# Mutating a minibinder against an archaeal Roadblock/LAMTOR2 protein

The target was a Roadblock/LAMTOR2 domain-containing protein from Archaea, and the binder a 79-residue miniprotein.

Target sequence: MKPGEAIKIRGIIGAGIFDVSGRLITYSSKTLTPEQADSTAMLCGTVYNLIGSIASLYSRFCGLRMDPVRRIDIYSSDFAISLMCSSRGCAGIIYNVNEIGKEKVEELLEGMVESIE

Starting binder: RRVKIRINDFDFEVDFDGDVDSDSDSEFAAEVLRFLASNPDFPRILRLLREFLGSKDFRMRASSENGNVLDVEIRIVDD

The two are predicted to dock like this:
């Protein structure tokens, strides 16, 4: 699934593909400026790397296997950012939590990640 | 300025002018504090989160492929 297809779904504010360094590769949104999209990708990549390191430490010392991290959700009051990564790259979506459910969000992220070359 | 962090059952406090601190004796807590103290990405993440979300309280959840969960809460104390 491409970002342009994802944003047609109710509740999706923006959708993008980025690499693990936070560099935006492509995105689609009716409301985000290119600068906002770049900042969101940088946030997602930086969060992925930070949380990935903490998850690795947690796995080593607390006995609950957290690595590799599959999905990260970043919450606000009315919207959230969710991202999912594979060896080929990362997909992220910004969505209204009152208009779309978490199972649909996971389905969209999986489809986007599988479409990364 | 101080930042309070919860990672699952572990609580941390980071002071950017001084040493980081935790109420836990665990090796995990010690390694997290060492990691945060040496990581330039941490202050940048806090700035990005605050700018994007307009909040001092952030909730994040990481899920593993096995379905295990890491809950992270960050609170910026600006007073």
């Amino acid at each position: 699934m491409k970002p342009g297809e994802a944003i047609k779904i109710r509740g999706i504010i923006g959708a993008g593909i980025f690499d693990v360094s936070g560099r935006l590769i492509t995105y689609s949104s009716k409301t985000l400026t290119p600068e906002q999209a770049d900042s969101t990708a940088m946030l997602c990549g930086t969060v992925y790397n930070l949380i990935g390191s903490i998850a690795s430490l947690y796995s080593r010392f607390c006995g609950l296997r957290m690595d590799p991290v599959r999905r990260i959700d970043i919450y606000s009051s009315d919207f959230a950012i969710s991202l999912m990564c594979s060896s080929r790259g990362c997909a992220g979506i910004i969505y209204n939590v009152n208009e779309i459910g978490k199972e649909k969000v996971e389905e969209l992220l999986e489809g986007m990640v599988e479409s990364i070359e | 300025r101080r930042v309070k962090i919860r990672i699952n059952d572990f609580d941390f406090e980071v002071d950017f002018d001084g040493d980081v601190d935790s109420d836990s004796d665990s090796e995990f807590a010690a390694e997290v504090l060492r990691f945060l103290a040496s990581n330039p990405d941490f202050p940048r993440i806090l700035r990005l989160l605050r700018e994007f979300l307009g909040s001092k309280d952030f909730r994040m959840r990481a899920s593993s492929e096995n379905g295990n969960v890491l809950d992270v809460e960050i609170r910026i104390v600006d007073d």

The target's site combined a largely hydrophobic helical face (S39 to C62), a loop (L64 to V69) and strand residues from R70 to I81. The binder laid two helices against that face and paired its fourth strand with the target's R70–Y75 strand.

All structures and binding effects here were computed rather than measured. Each variant was built on the baseline, the best design so far. Mutated residues are always the binder's, and the residues they contact are the target's.

## E27Q, R44F and R59K

Binder E27 rested against target F61, R44 grazed M42 and T46, and R59 paired its backbone with Y75. With E27Q, R44F and R59K, the binder was predicted to hold the target about as firmly. Q27 and K59 kept the old contacts, while F44 settled against M42. Backbone pairing probably needed no particular side chain at 59.

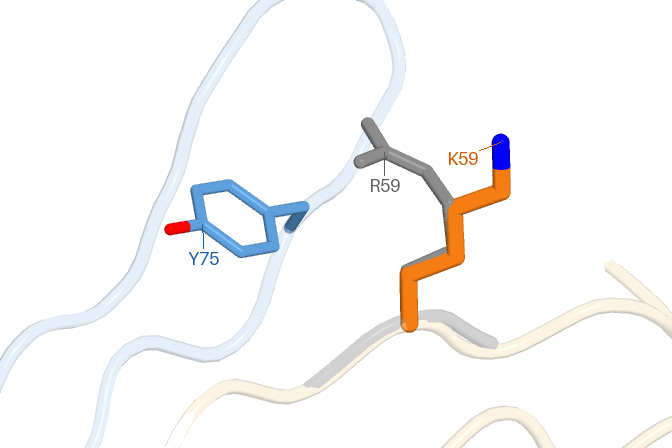
R59K beside target Y75, with the old side chain gray, the new one orange and the target residue blue. The close-ups each come from a single predicted structure, whose polar contacts are dashed; a bond that most other predictions lack is treated as absent in the text.

## I7N, V32I and N68D

I7 touched target I54, V32 skimmed L57, and N68 met L64 and hydrogen-bonded to R65's backbone. Once I7N, V32I and N68D were applied, predicted binding fell sharply. I32 reached I54, but N7 had no lasting contact, D68 traded its partners for M66, and binder N8 and F10 left Y58. Adding polarity and charge beside a hydrophobic patch may have been costly.

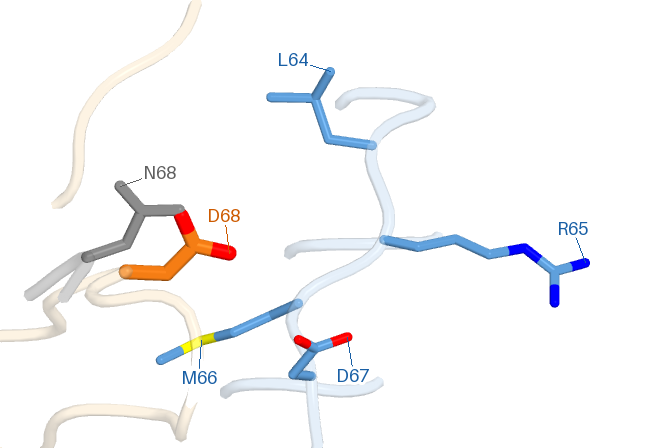
N68D with target L64, R65, M66 and D67.

## D41N, L48Y and V72A

D41 lay against target T46, L48 against M42 and L43, and V72 against I51. Edited by D41N, L48Y and V72A, the binder was expected to bind about as strongly. N41 kept T46, Y48 kept L43 and hydrogen-bonded to T40, and A72 lost I51. Gains and losses may have cancelled.

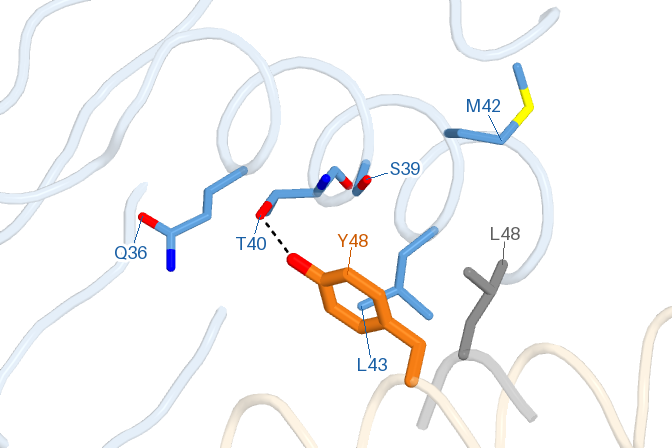
L48Y with target T40, M42 and L43.

## R59F and R61K

R59 and R61 made backbone hydrogen bonds with target Y75 and D73, respectively. In the calculation, R59F and R61K neither helped nor hurt binding. Both bonds survived, as main-chain interactions often do, although K61 sat near the similarly charged target K102.

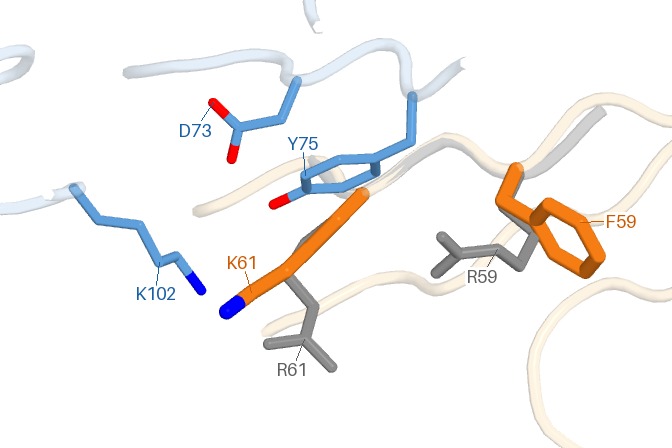
R61K and R59F with target D73, Y75 and K102.

## F28Y, S63Y and L70I

F28 nestled among target L57, Y58 and C62, S63 paired with R70 and R71, and L70 touched I54, A55, Y58 and M66. With F28Y, S63Y and L70I, the modelled grip was essentially unchanged. Y28 hydrogen-bonded to I54's backbone and Y63 to D73, while I70 lost I54. The new bonds may only have repaid the cost of taking hydroxyls out of water.

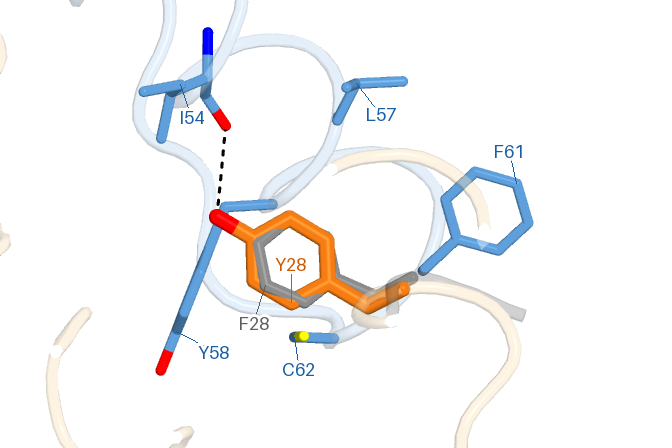
F28Y with target I54, L57, Y58, F61 and C62.

## F28Y, R44W and N66Y

F28 sat in the target's L57–C62 patch, R44 was just within reach of M42 and T46, and N66 brushed R65. Under F28Y, R44W and N66Y, predicted binding stayed flat. Y28 repeated its hydrogen bond, W44 leaned on M42 and Y66 on R65. Extra aromatic surface at the rim apparently added little.

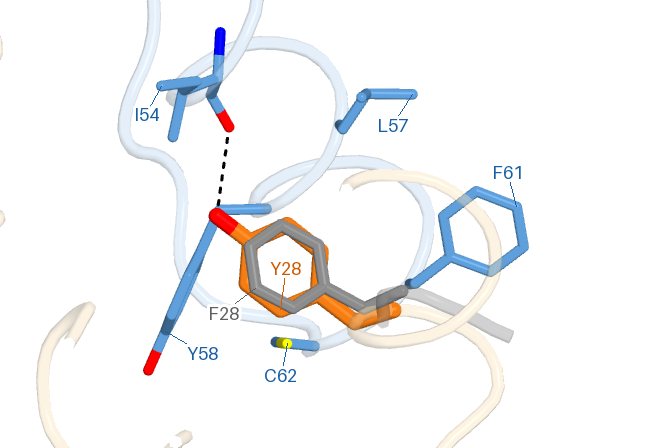
F28Y beside target I54, Y58 and F61.

## E27Q, V32M and F52M

E27 touched target F61, V32 grazed L57, and F52 spanned T40, L43, F79 and I81. Carrying E27Q, V32M and F52M, the binder was predicted to bind about as strongly. Q27 kept F61, M32 reached I54, and M52 contacted only S39, suggesting that the ring at 52 was dispensable.

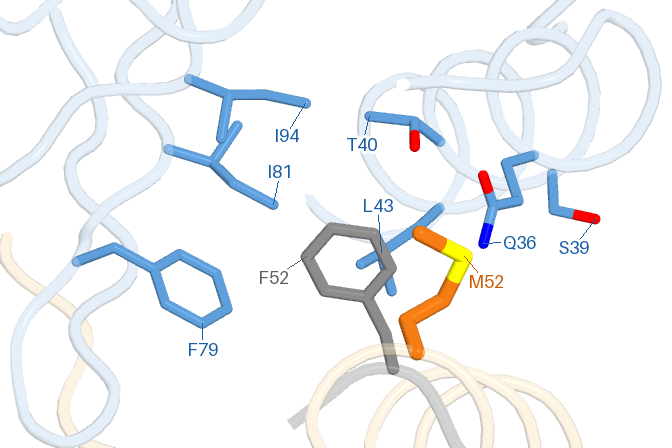
F52M with target S39, T40, L43, F79 and I81.

## F52V, R59Y and S63E

F52 bridged the target's helix and sheet, while R59 paired with Y75 and S63 with R70 and R71. When evaluated, F52V, R59Y and S63E helped predicted binding, and all three entered the baseline.

V52 fitted against S39, T40 and L43, and Y59 and E63 preserved the strand pairing. Nearby, binder E51 gained a hydrogen bond to S39, and binder L53 moved from F79 to S76 and I81. The smaller valine may have let the second helix seat better, though its effect was not isolated.

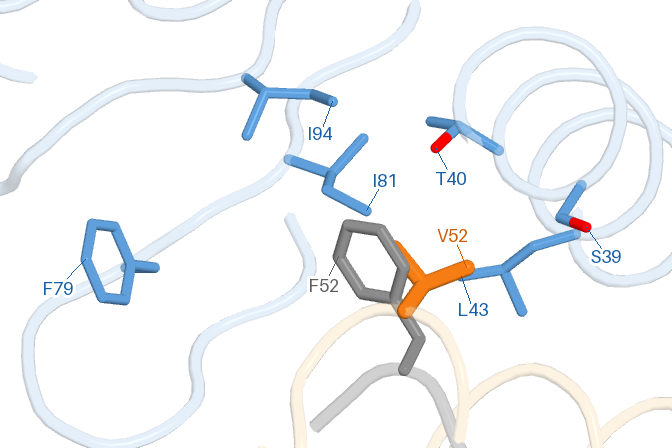
F52V with target S39, T40, L43, F79 and I81.

## F28N, F58L and R61K

F28 contacted target L57, Y58 and C62, F58 skimmed Y75 and S76, and R61 paired with D73. With F28N, F58L and R61K, the binder was predicted to hold the target far less firmly. N28 touched only F61, L58 grazed I74, and K61 stayed paired. Replacing a ring with a small polar group in a hydrophobic patch was the likeliest cause.

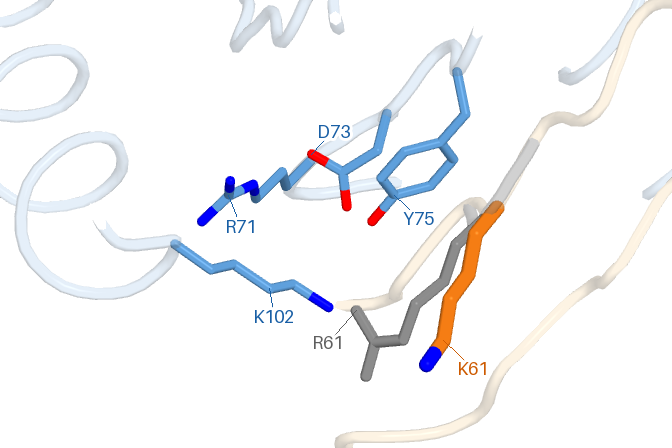
R61K with target R71, D73, Y75 and K102.

## F28V and S64F

F28 covered target L57, Y58 and C62, and S64 lay against M66. After F28V and S64F, computed binding went down. V28 reached just Y58 and F61, and binder N8 lost its hydrogen bond to Y58. F64 spread across A55, M66, D67 and V69, but apparently could not make up for the missing ring at 28.

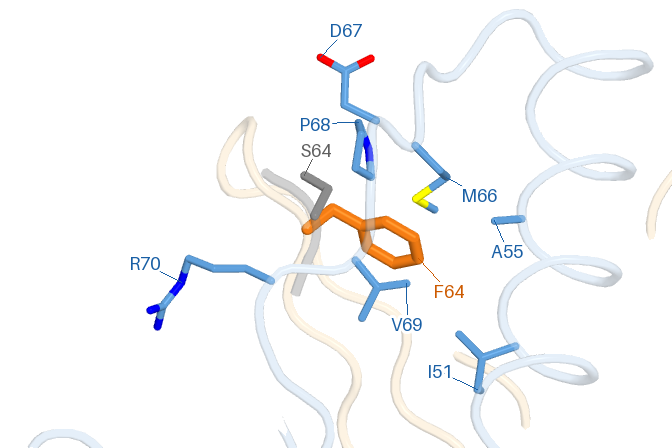
S64F with target A55, M66, D67 and V69.

## N8E, V32A and Y59N

N8 hydrogen-bonded to target Y58, V32 brushed L57, and Y59 lay along Y75. Edited by N8E, V32A and Y59N, the binder was expected to bind less strongly. E8 found no stable partner, A32 remained marginal, and N59 kept only its backbone bond. Lost side-chain contact with either target tyrosine could have contributed.

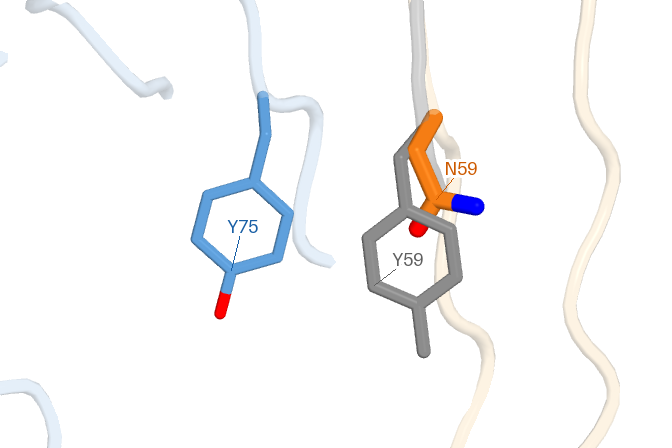
Y59N beside target Y75.

## E31V, V52Y and S64V

E31 touched target L57 and F61, V52 met S39, T40 and L43, and S64 met M66. In the model, E31V, V52Y and S64V hurt binding. V31 kept its partners and V64 added D67. Y52 reached I81 and hydrogen-bonded to T40, but binder E51 lost S39 and L53 lost I81. Renewed bulk at 52 may have undone the helix's earlier adjustment.

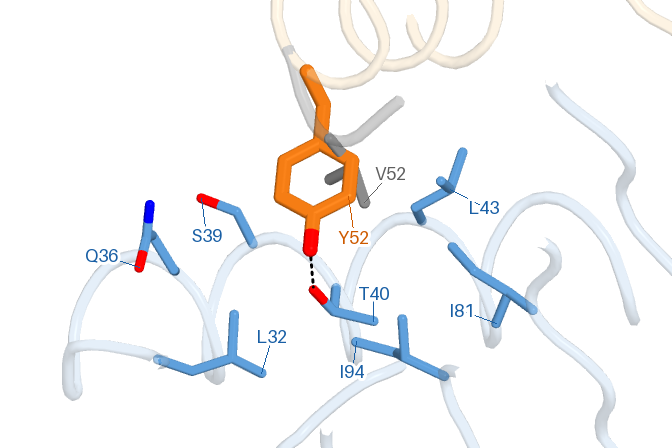
V52Y with target S39, T40, L43 and I81.

## F28V and L53A

F28 rested on target L57, Y58 and C62, and L53 on S76 and I81. With F28V and L53A, the predicted hold was much weaker. V28 touched Y58, F61 and C62 but missed L57, and A53 hardly reached the target. Trimming hydrophobic side chains at both ends of the site probably compounded the damage.

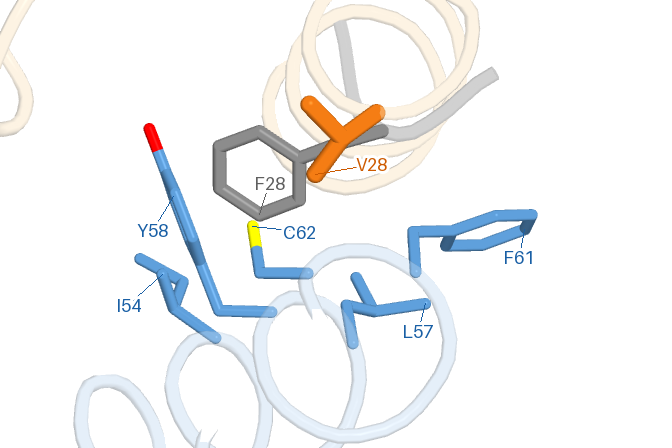
F28V with target L57, Y58, F61 and C62.

## I45M and M60I

I45 contacted target T46, V47 and L50, and M60 contacted V47, I51 and I74. When I45M and M60I were applied, predicted binding went up, and both joined the baseline.

M45 kept V47 and L50, and I60 kept all its partners. Binder D57 gained a backbone hydrogen bond to S76, while binder V72 lost I51. Swapping flexible methionine and branched isoleucine around target V47 may have improved the fit, and isoleucine generally suits strands, but the contacts alone did not explain the gain.

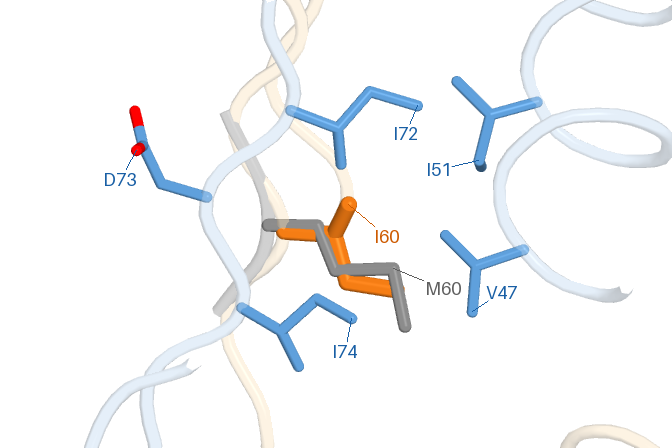
M60I with target V47, I51 and I74.

## F28V and V69I

F28 now touched target I54, L57, Y58, F61 and C62, while binder V69 grazed M66. Given F28V and V69I, the binder was predicted to bind less strongly. V28 lost I54 and L57, and I69 stayed peripheral, again pointing to the missing ring as the probable cause.

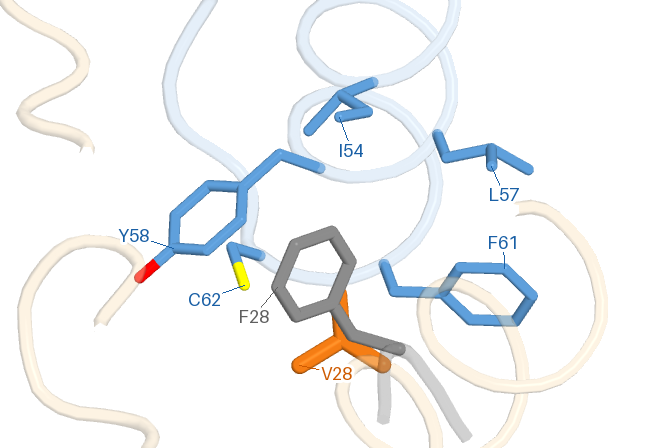
F28V with target I54, L57, Y58, F61 and C62.

## R44A, E65D and N66G

R44 lay against target M42 and T46, E65 paired with P68 and touched R70, and N66 skimmed R65. Together, R44A, E65D and N66G neither helped nor hurt computed binding. A44 and G66 fell out of contact, and D65 kept only its backbone bond, so these side chains probably contributed little.

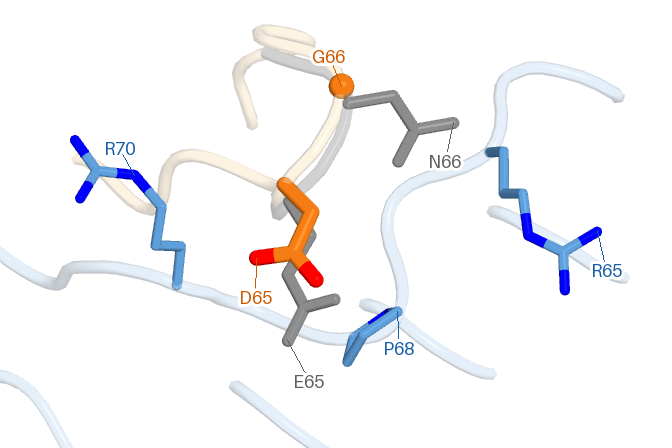
E65D and N66G with target R65, P68 and R70.

## R44T, N66Y and V69Y

R44 met target M42 and T46, while binder N66 and V69 brushed R65 and M66, respectively. With R44T, N66Y and V69Y, the binder was expected to hold on about as firmly. Y66 leaned on R65, and T44 and Y69 made only glancing contact, consistent with a tolerant rim.

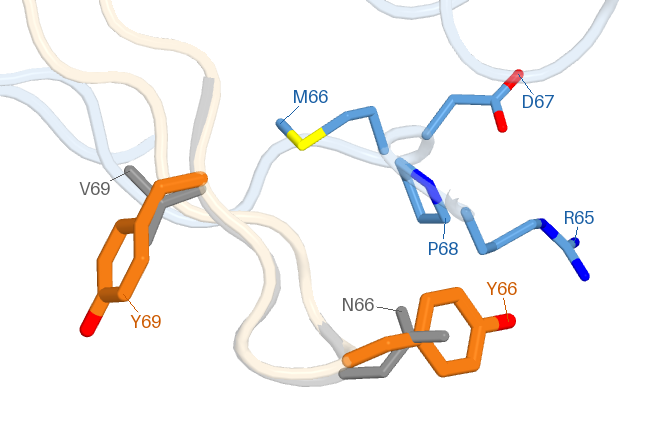
N66Y and V69Y with target R65, M66, D67 and P68.

## L49I, E63G and N68H

L49 touched target L43, E63 paired with R70 and R71, and N68 met L64 and hydrogen-bonded to R65's backbone. After L49I, E63G and N68H, predicted binding dropped. I49 and G63 kept their contacts, but H68 lost the hydrogen bond while gaining M66, and binder D57 and F58 left S76. The missing bond, or glycine loosening the strand, may have been responsible.

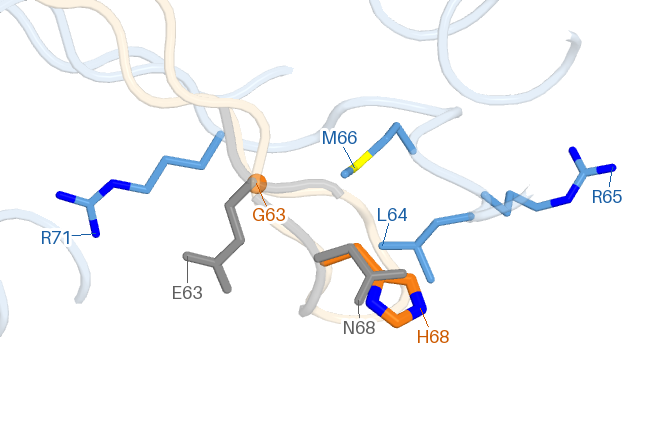
E63G and N68H with target L64, R65, M66 and R71.

## E27P and S64F

E27 rested against target F61, and S64 against M66. Edited by E27P and S64F, the binder was predicted to bind about as strongly. P27 kept F61, and F64 covered A55 and M66 through V69, while binder N68 lost L64. The broader loop contact brought no evident benefit.

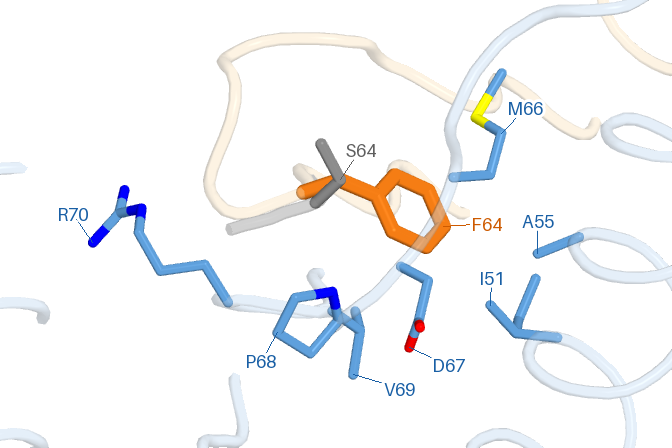
S64F with target A55, M66, D67, P68 and V69.

## What this target wants from a binder

The best design carried I45M, F52V, R59Y, M60I and S63E, and was predicted to bind better than the start, with a confidently modelled interface.

Final binder: RRVKIRINDFDFEVDFDGDVDSDSDSEFAAEVLRFLASNPDFPRMLRLLREVLGSKDFYIRAESENGNVLDVEIRIVDD

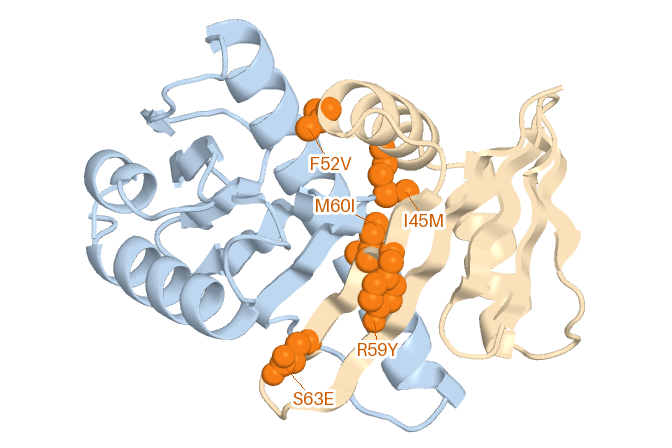
The final complex, with the target pale blue, the binder pale orange and side chains that differ from the start as orange spheres.

The predictions favored an aromatic ring at binder position 28, facing the target's I54–C62 patch. Tyrosine was tolerated in place of phenylalanine, whereas every variant with valine or asparagine there fared worse, though always alongside other mutations. Along the second helix, they favored methionine at 45, compact valine at 52 and leucine at 53.

They also favored an intact pairing between binder residues 59–63 and target R70–Y75, with isoleucine at 60 facing target V47, I51 and I74. Binder positions 59 and 63 accepted charged or aromatic side chains. Binder N8 and N68 looked worth keeping for their hydrogen bonds to target Y58 and R65.

The changes to avoid, judging from grouped mutations, were shrinking binder 28 or 53, making 7 polar, replacing 8 or 68, or placing tyrosine at 52, asparagine at 59 or glycine at 63. Binder positions 27, 44 and 66 tolerated varied chemistry, but adding rings at the rim brought no predicted gain.